# Fitting a minibinder to a transglycosylase SLT domain protein

Let's begin with a methionine. It sits on a helix of our target, a transglycosylase SLT domain-containing protein from Hyphomicrobiales, and side chains from helices 3 and 4 of an 87-residue minibinder gather around it.

Here is the target: MIAEAVAREARKQGVPEDLALAVAKVESSFNPMARSSAGAVGVMQILPRTARSLGHRGSIRDLFRPEVNIRYGVAYLRQGFLEAGPRWAVLRYHGGPNTRIHGPRTQGYATKVLAFANLPADGWIERGTVQLAMADVATAARFVQQ

And here is the starting binder: MSKEEREAQKVLESFKKDVLKVLKKNGIKSVEDLINVKDEKRFQRAIAQLEELTWEYIKAGSGSAQANILMYLADVAKLLKELKAEQ

Computed backbone of the complex, before any changes:
């Protein structure tokens, strides 16, 4: 069962099982054949370039295999977890490692994952996040096609 | 769907209704119609009122409700950008 494989790999790599399960649920609902328009694939929606940075030398097709996908997805989550704990791990997983302040969409994603993982999510949203969300709406309404 | 998820969905639906009330108070027919507002003062007043409404919901909301609201606003921004690109 794919959820059991996620939990097992999380234990193996020292990532909280509930956190890894929550990410896999939100990303694909444990669907090994999931593929996004941005090219993310599999159970944990791993980008091929992320897998390569983690040492993957195989094909993109290999990343659809649950055991391969989960290994790299958990490893990617682990990088953020070791840096600054579960909330940062999730923010980083969705919004990338190169952004210090993630936008409202990534903040909402992290809140959803932490709630599924039965980790504290309430009170994490600051007024500044709401201001940014509304600024994005306002900017989008004024968008000029280039 | 859990009890928390059901309650958070009800909060989101209530939020959407209140969004429409704020917009109509400012003479804006719908979320999509934000792209057509020419009066900058009216537009900015509507945005500020939506920001205050959103903050009130966020302060009162569970984690699931907060997530639903923020993700909805992100979807609105995406929709409006797509509609503007089509003009």
């Amino acid at each position: 069962m794919i959820a059991e494989a996620v939990a097992r790999e999380a234990r193996k790599q020292g990532v909280p099982e509930d956190l890894a399960l929550a990410v896999a649920k939100v990303e694909s609902s444990f669907n090994p054949m999931a593929r996004s328009s941005a090219g993310a694939v599999g159970v944990m929606q791993i980008l091929p370039r992320t897998a390569r940075s983690l040492g993957h030398r195989g094909s993109i097709r290999d990343l659809f295999r649950p055991e391969v996908n989960i290994r790299y997805g958990v490893a990617y989550l682990r990088q953020g977890f070791l840096e600054a704990g579960p909330r940062w791990a999730v923010l980083r997983y969705h919004g990338g490692p190169n952004t210090r302040i993630h936008g409202p969409r990534t903040q909402g994603y992290a809140t959803k994952v932490l709630a599924f993982a039965n980790l504290p999510a309430d009170g994490w949203i600051e007024r500044g996040t709401v201001q940014l969300a509304m600024a994005d709406v306002a900017t989008a309404a004024r968008f000029v096609q280039q | 769907m859990s009890k928390e998820e059901r309650e958070a969905q009800k909060v989101l639906e209530s939020f959407k209704k209140d969004v429409l009330k704020v917009l109509k108070k400012n003479g804006i027919k719908s979320v999509e119609d934000l792209i057509n507002v020419k009066d900058e003062k009216r537009f900015q007043r509507a945005i500020a009122q939506l920001e205050e409404l959103t903050w009130e919901y966020i302060k009162a909301g569970s984690g699931s409700a907060q997530a639903n609201i923020l993700m909805y606003l992100a979807d609105v921004a995406k929709l409006l950008k797509e509609l503007k690109a089509e003009q």

That methionine is the target's Met134. Around it, the target's Arg105, Arg127 and Arg142 form salt bridges with acidic binder residues. All structures here are predicted, and every verdict on binding is computed from them rather than measured. Each mutant is made from the best design so far.

## K81A

Versus the starting design, the K81A mutant is predicted to be the stronger binder. On helix 4, Lys81 lies against the target's Phe143, whereas alanine only grazes Ala140 and Gln145. Meanwhile the binder's Lys84 moves from Phe143 to Val144, and its Ile35 reaches Ala141. Perhaps a shorter side chain lets this end settle. We keep it.

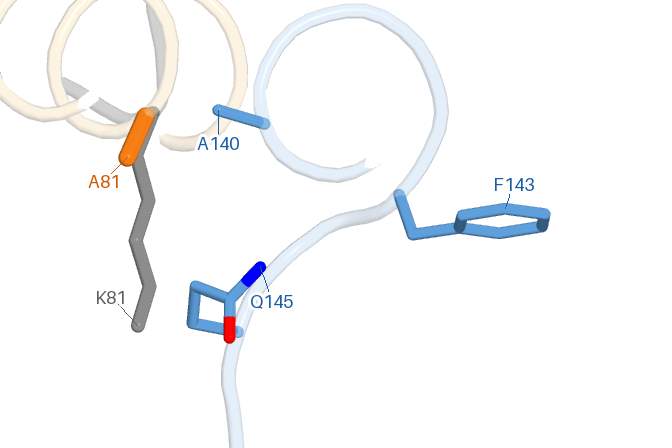
K81A, with the old side chain gray, the new one orange, and target residues Ala140, Phe143 and Gln145 blue. Here and below, any dashes link polar atoms that lie close in one sampled model; the description keeps to bonds found in a majority of the models.

## E51D and L70A

The E51D and L70A pair hurts predicted binding. On helix 3, Asp51 keeps the salt bridge to the target's Arg127 but loses Gln131. On helix 4, Leu70 rests on the target's Gly108, Ile125 and Thr129, while alanine scarcely reaches Ile125. Both mutations remove packing, so either could be responsible.

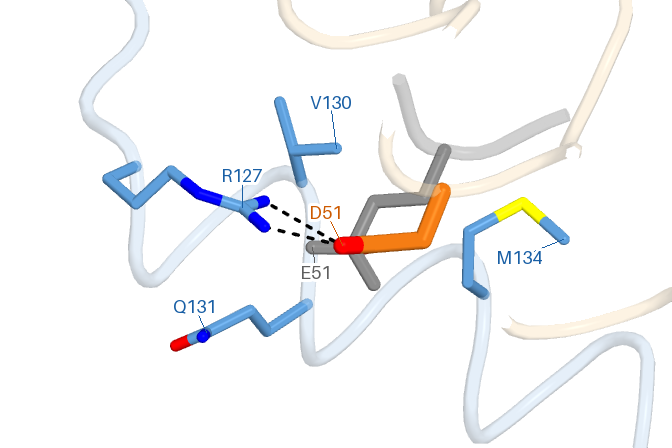
E51D beside the target's Arg127, Gln131 and Met134.

## V37I and L70Y

With V37I and L70Y, the binder is expected to associate less readily than the best design so far. Loop residue 37 loses its backbone hydrogen bond to the target's Arg142. Tyr70 keeps the target's Thr129 but trades Gly108 and Ile125 for Pro104, Gln107 and Val130.

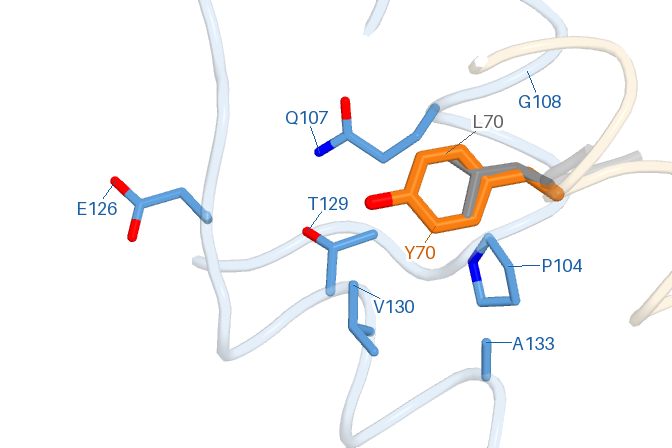
L70Y among the target's Pro104, Gln107, Thr129 and Val130.

## L70Y

Incorporating L70Y alone reduces predicted affinity, so the tyrosine is enough to do harm. It again gives up the target's Gly108 and Ile125, and the binder's Ile58 also loses Ile125. The ring may be too bulky to sit where leucine does.

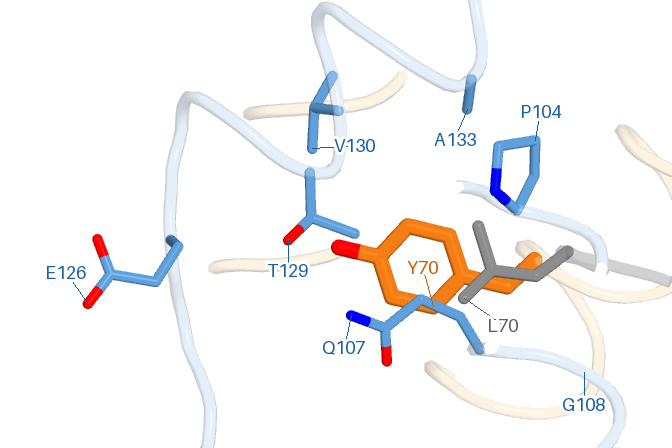
L70Y with the target's Gly108, Thr129 and Val130.

## M71Q

Versus the best design so far, M71Q is modelled as the weaker binder. Met71, on helix 4, covers the target's Gly108, while glutamine finds no lasting partner. Glycine leaves a helix backbone exposed, and a nonpolar side chain plausibly covers it better than an amide.

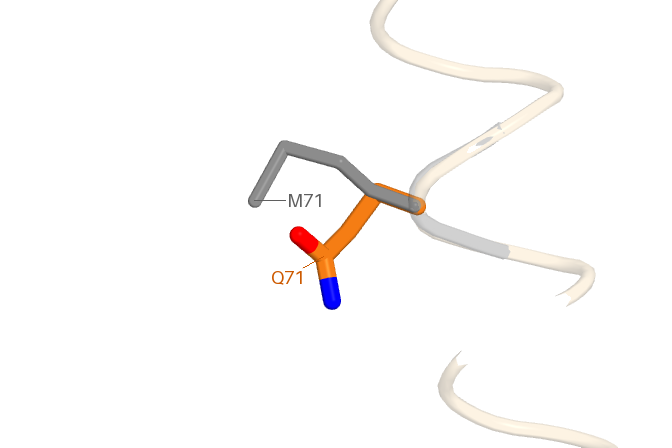
M71Q, with the old binder laid onto the new pose and no target residue near enough to draw.

## S64L and L70I

The S64L and L70I pair greatly helps predicted binding. Near the start of helix 4, Ser64 only brushes the target's Ala115, but leucine nestles against Lys112, Ala115 and Phe116. Ile70 keeps the target's Ile125 and Thr129, exchanging Gly108 for Val130 and Ala133. Burying more nonpolar surface is a likely reason, though we can't divide the credit. Both mutations go forward.

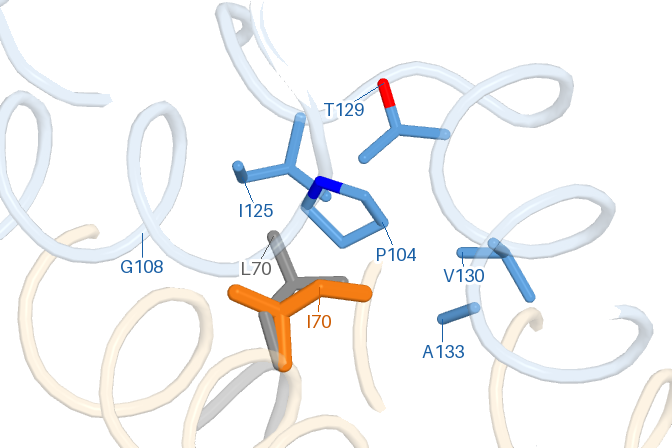
L70I among the target's Ile125, Thr129, Val130 and Ala133.

## G63P

The G63P mutant is predicted to associate more readily. Gly63 makes a backbone hydrogen bond to the target's Asp122; proline instead sets its ring against Ala121 and Asp122. Proline also suits the first turn of a helix, so it may steady helix 4. We carry it forward.

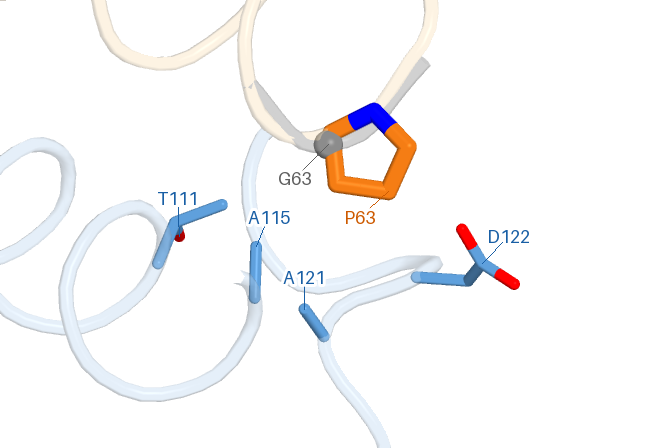
G63P beside the target's Ala121 and Asp122.

## M71W and A74D

Incorporating M71W and A74D leaves computed affinity about the same. Trp71 keeps the target's Gly108 and Tyr109, reaches Lys112 and hydrogen bonds with Arg105. A turn along, Asp74 adds a salt bridge where alanine simply touches Arg105, but it also approaches the target's negative Asp136. Gains and repulsion may cancel, and we keep neither mutation.

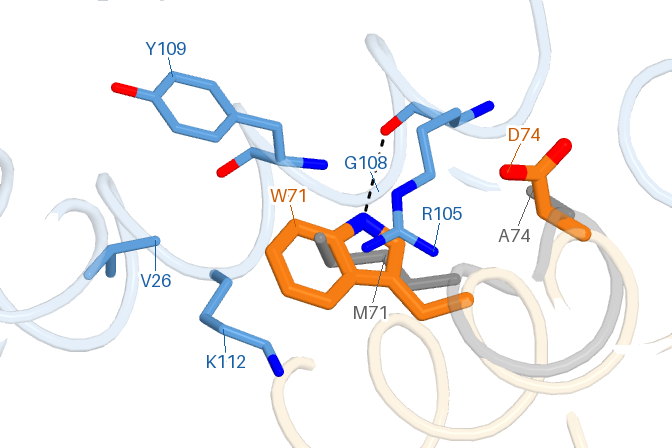
M71W and A74D with the target's Arg105, Gly108, Tyr109 and Lys112.

## L64K

Against the best design so far, L64K is predicted to bind far more weakly. Lysine still touches the target's Ala115 and Phe116 but loses Lys112. Presumably a positive charge is unwelcome on a nonpolar patch beside another lysine.

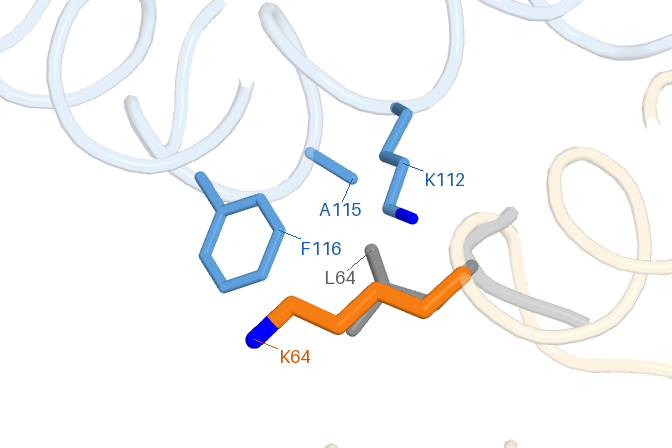
L64K with the target's Lys112, Ala115 and Phe116.

## P63V and A77L

The P63V and A77L pair badly hurts modelled binding. Valine retains proline's partners, though it lacks the ring that restrains the backbone. Farther along helix 4, Leu77 keeps the target's Asp136 but swaps Val137 for Ala140. Lost rigidity or added bulk could be the cause.

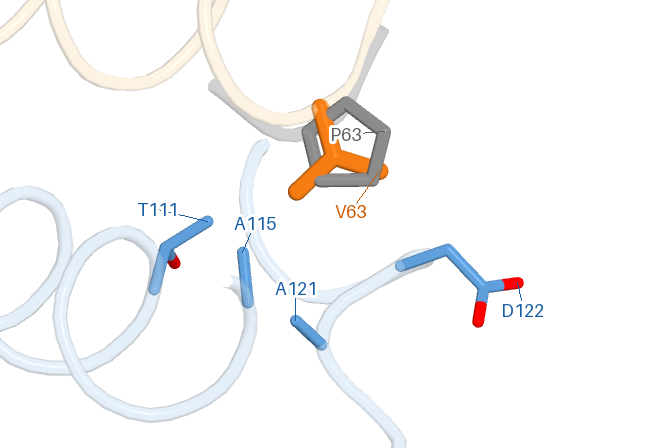
P63V next to the target's Ala121 and Asp122.

## L64R

The L64R mutant is expected to associate far less readily. Arginine loses the target's Lys112 and hardly meets Ala115 or Phe116. Other contacts hold, which suggests that leucine's fit on this patch matters in itself.

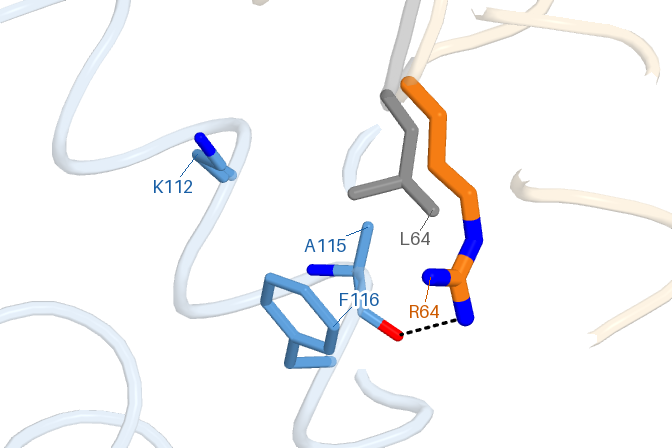
L64R with the target's Lys112, Ala115 and Phe116.

## A67Y

Incorporating A67Y sharply reduces predicted affinity. Ala67, on helix 4, tucks against the target's Gly108, Thr111 and Lys112. Tyrosine loses Thr111, and even the salt bridge from the binder's Glu5 to the target's Lys25 goes. The ring may wedge the helices apart.

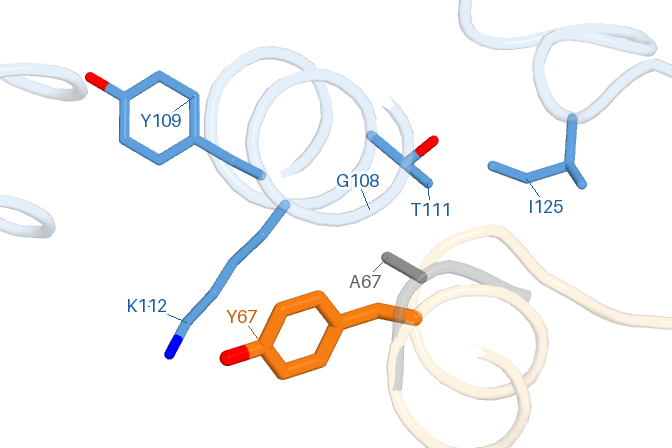
A67Y among the target's Gly108, Thr111 and Lys112.

## I58W and M71D

Versus the best design so far, the I58W and M71D mutant is computed to be much the weaker binder. On helix 3, Trp58 leaves the target's Ile125 and hydrogen bonds to Glu126. Asp71 abandons the target's Gly108 and Tyr109 for a salt bridge with Lys112. The new polar links apparently don't repay the lost packing.

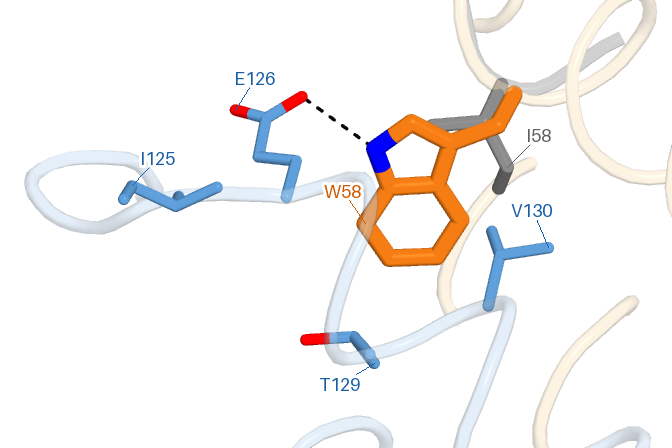
I58W beside the target's Ile125, Glu126 and Val130.

## A67R

The A67R mutation severely hurts predicted binding. Arginine loses all of alanine's partners and finds no stable replacement. Helix 1 changes partners too, leaving the target's Lys25 and Phe116 and meeting Arg100 and Ile101. Both size and charge probably count against arginine so near the target's Lys112.

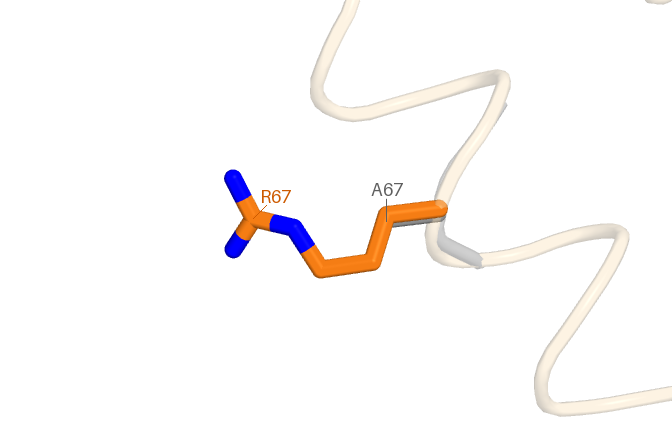
A67R, with the old binder laid onto the new pose and no target residue near enough to draw.

## W55L and A67L

With W55L and A67L, the binder is modelled as associating far less readily. On helix 3, Leu55 trades the target's Glu126 for Val130, and the binder's Glu51 and Glu52 lose their salt bridges to Arg127. Leu67 loses the target's Thr111. With both helices disturbed, we can't single out either mutation.

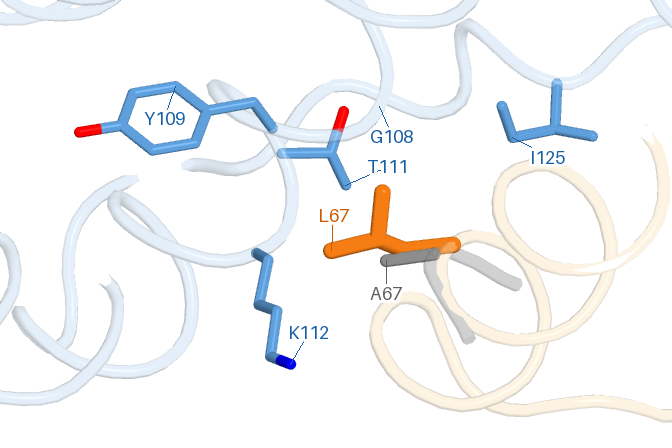
A67L among the target's Gly108, Thr111 and Lys112.

## N68W

Incorporating N68W greatly lowers expected affinity. Asn68, on helix 4, hydrogen bonds to the target's Lys112, which tryptophan merely skims. An indole has no oxygen to accept that bond, and its bulk may add to the cost.

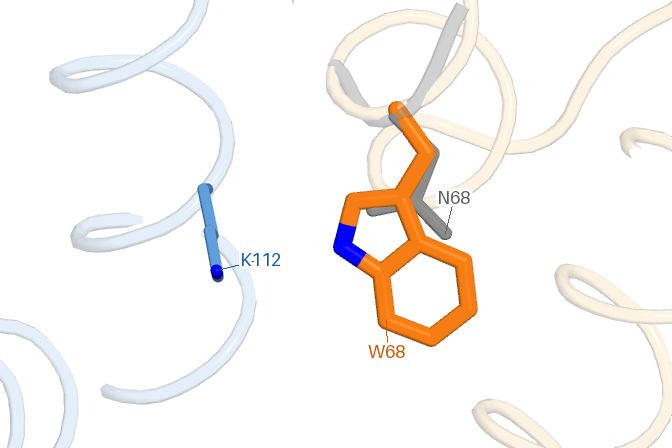
N68W beside the target's Lys112.

## A67L

Compared with the best design so far, A67L alone is a far weaker predicted binder. Leucine holds the target's Gly108 but loses Thr111 and Lys112, and the binder's Leu64 slips off Lys112 too. Aromatic, charged and aliphatic replacements all fare poorly, which points to a lack of room.

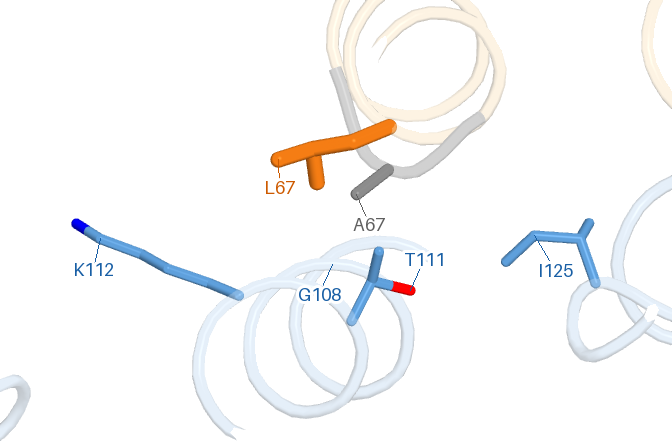
A67L with the target's Gly108, Thr111, Lys112 and Ile125.

## I47M and I70R

The I47M and I70R pair does great harm to computed binding. On helix 3, Met47 exchanges the target's Met134 for Val137. Arg70 keeps only Ile125 on the target, losing Pro104 and Val130, and the whole binder shifts. A charge among nonpolar residues is a plausible cause, though it isn't tested alone.

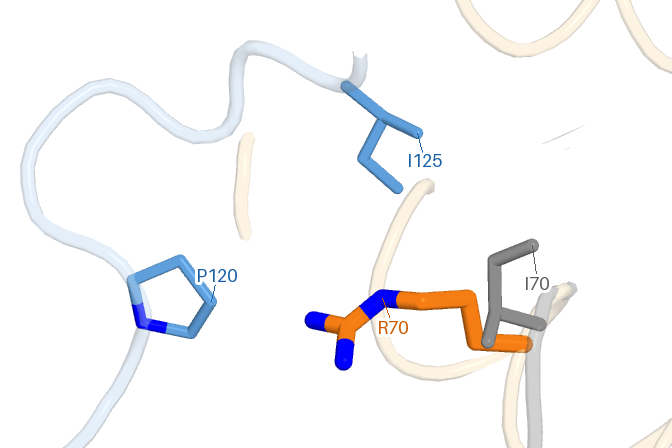
I70R near the target's Pro120 and Ile125, with the old binder laid onto the new pose.

## L34E and M71F

The L34E and M71F mutant is predicted to associate much less readily. On helix 2, Leu34 lightly touches the target's Val137 and Ala141, whereas glutamate meets Val144. Phe71 keeps methionine's partners and adds the target's Arg105. These contacts don't explain so large a drop.

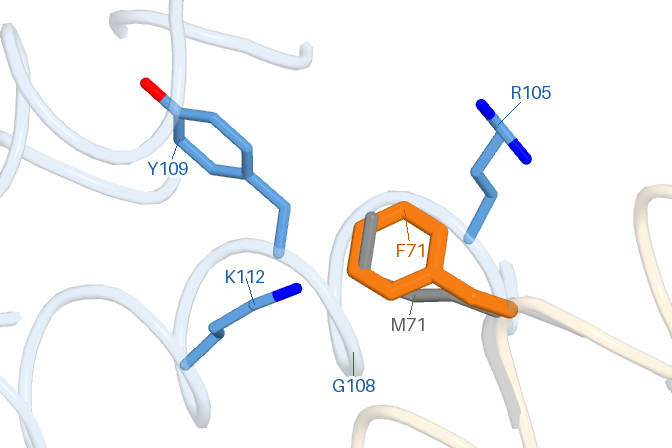
M71F with the target's Arg105, Gly108 and Tyr109.

## What this target wants

The best design overall carries G63P, S64L, L70I and K81A. It is predicted to bind far better than the start, with a confidently modelled interface.

Here is its sequence: MSKEEREAQKVLESFKKDVLKVLKKNGIKSVEDLINVKDEKRFQRAIAQLEELTWEYIKAGSPLAQANIIMYLADVAKLLAELKAEQ

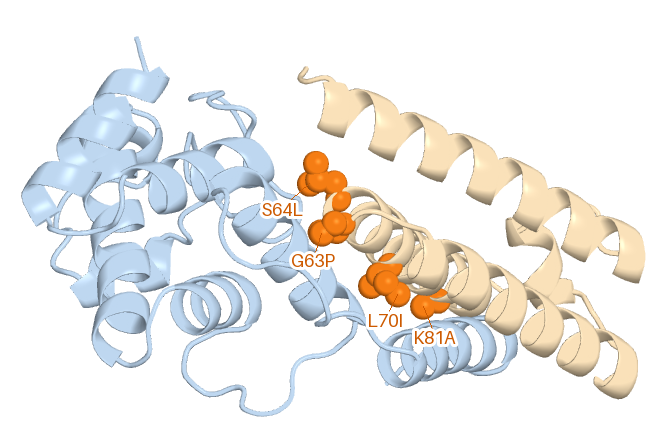
The final complex, with the target pale blue, the binder pale orange, and the side chains of G63P, S64L, L70I and K81A as orange spheres.

So what do the predictions favor? On the binder's helix 3, nonpolar Phe43, Ile47, Leu50 and Ile58 cover the surface around the target's Met134, while Glu40, Glu51 and Glu52 pair with target arginines. Asp75 does likewise from helix 4. We read those roles mainly from the structures, since none of these positions is mutated alone.

The firmer lessons lie along helix 4. The predictions favor proline at 63, a nonpolar leucine at 64, a small alanine at 67 and a hydrogen-bonding asparagine at 68. They favor a medium aliphatic side chain at 70, methionine at 71 to cover the target's Gly108, and alanine over lysine at 81.

They argue against positive charge at 64, bulk at 67, tryptophan at 68, tyrosine at 70 and glutamine at 71. And a new salt bridge or hydrogen bond is no guarantee of progress: on this target, the predictions mostly favor close packing by side chains sized to the space.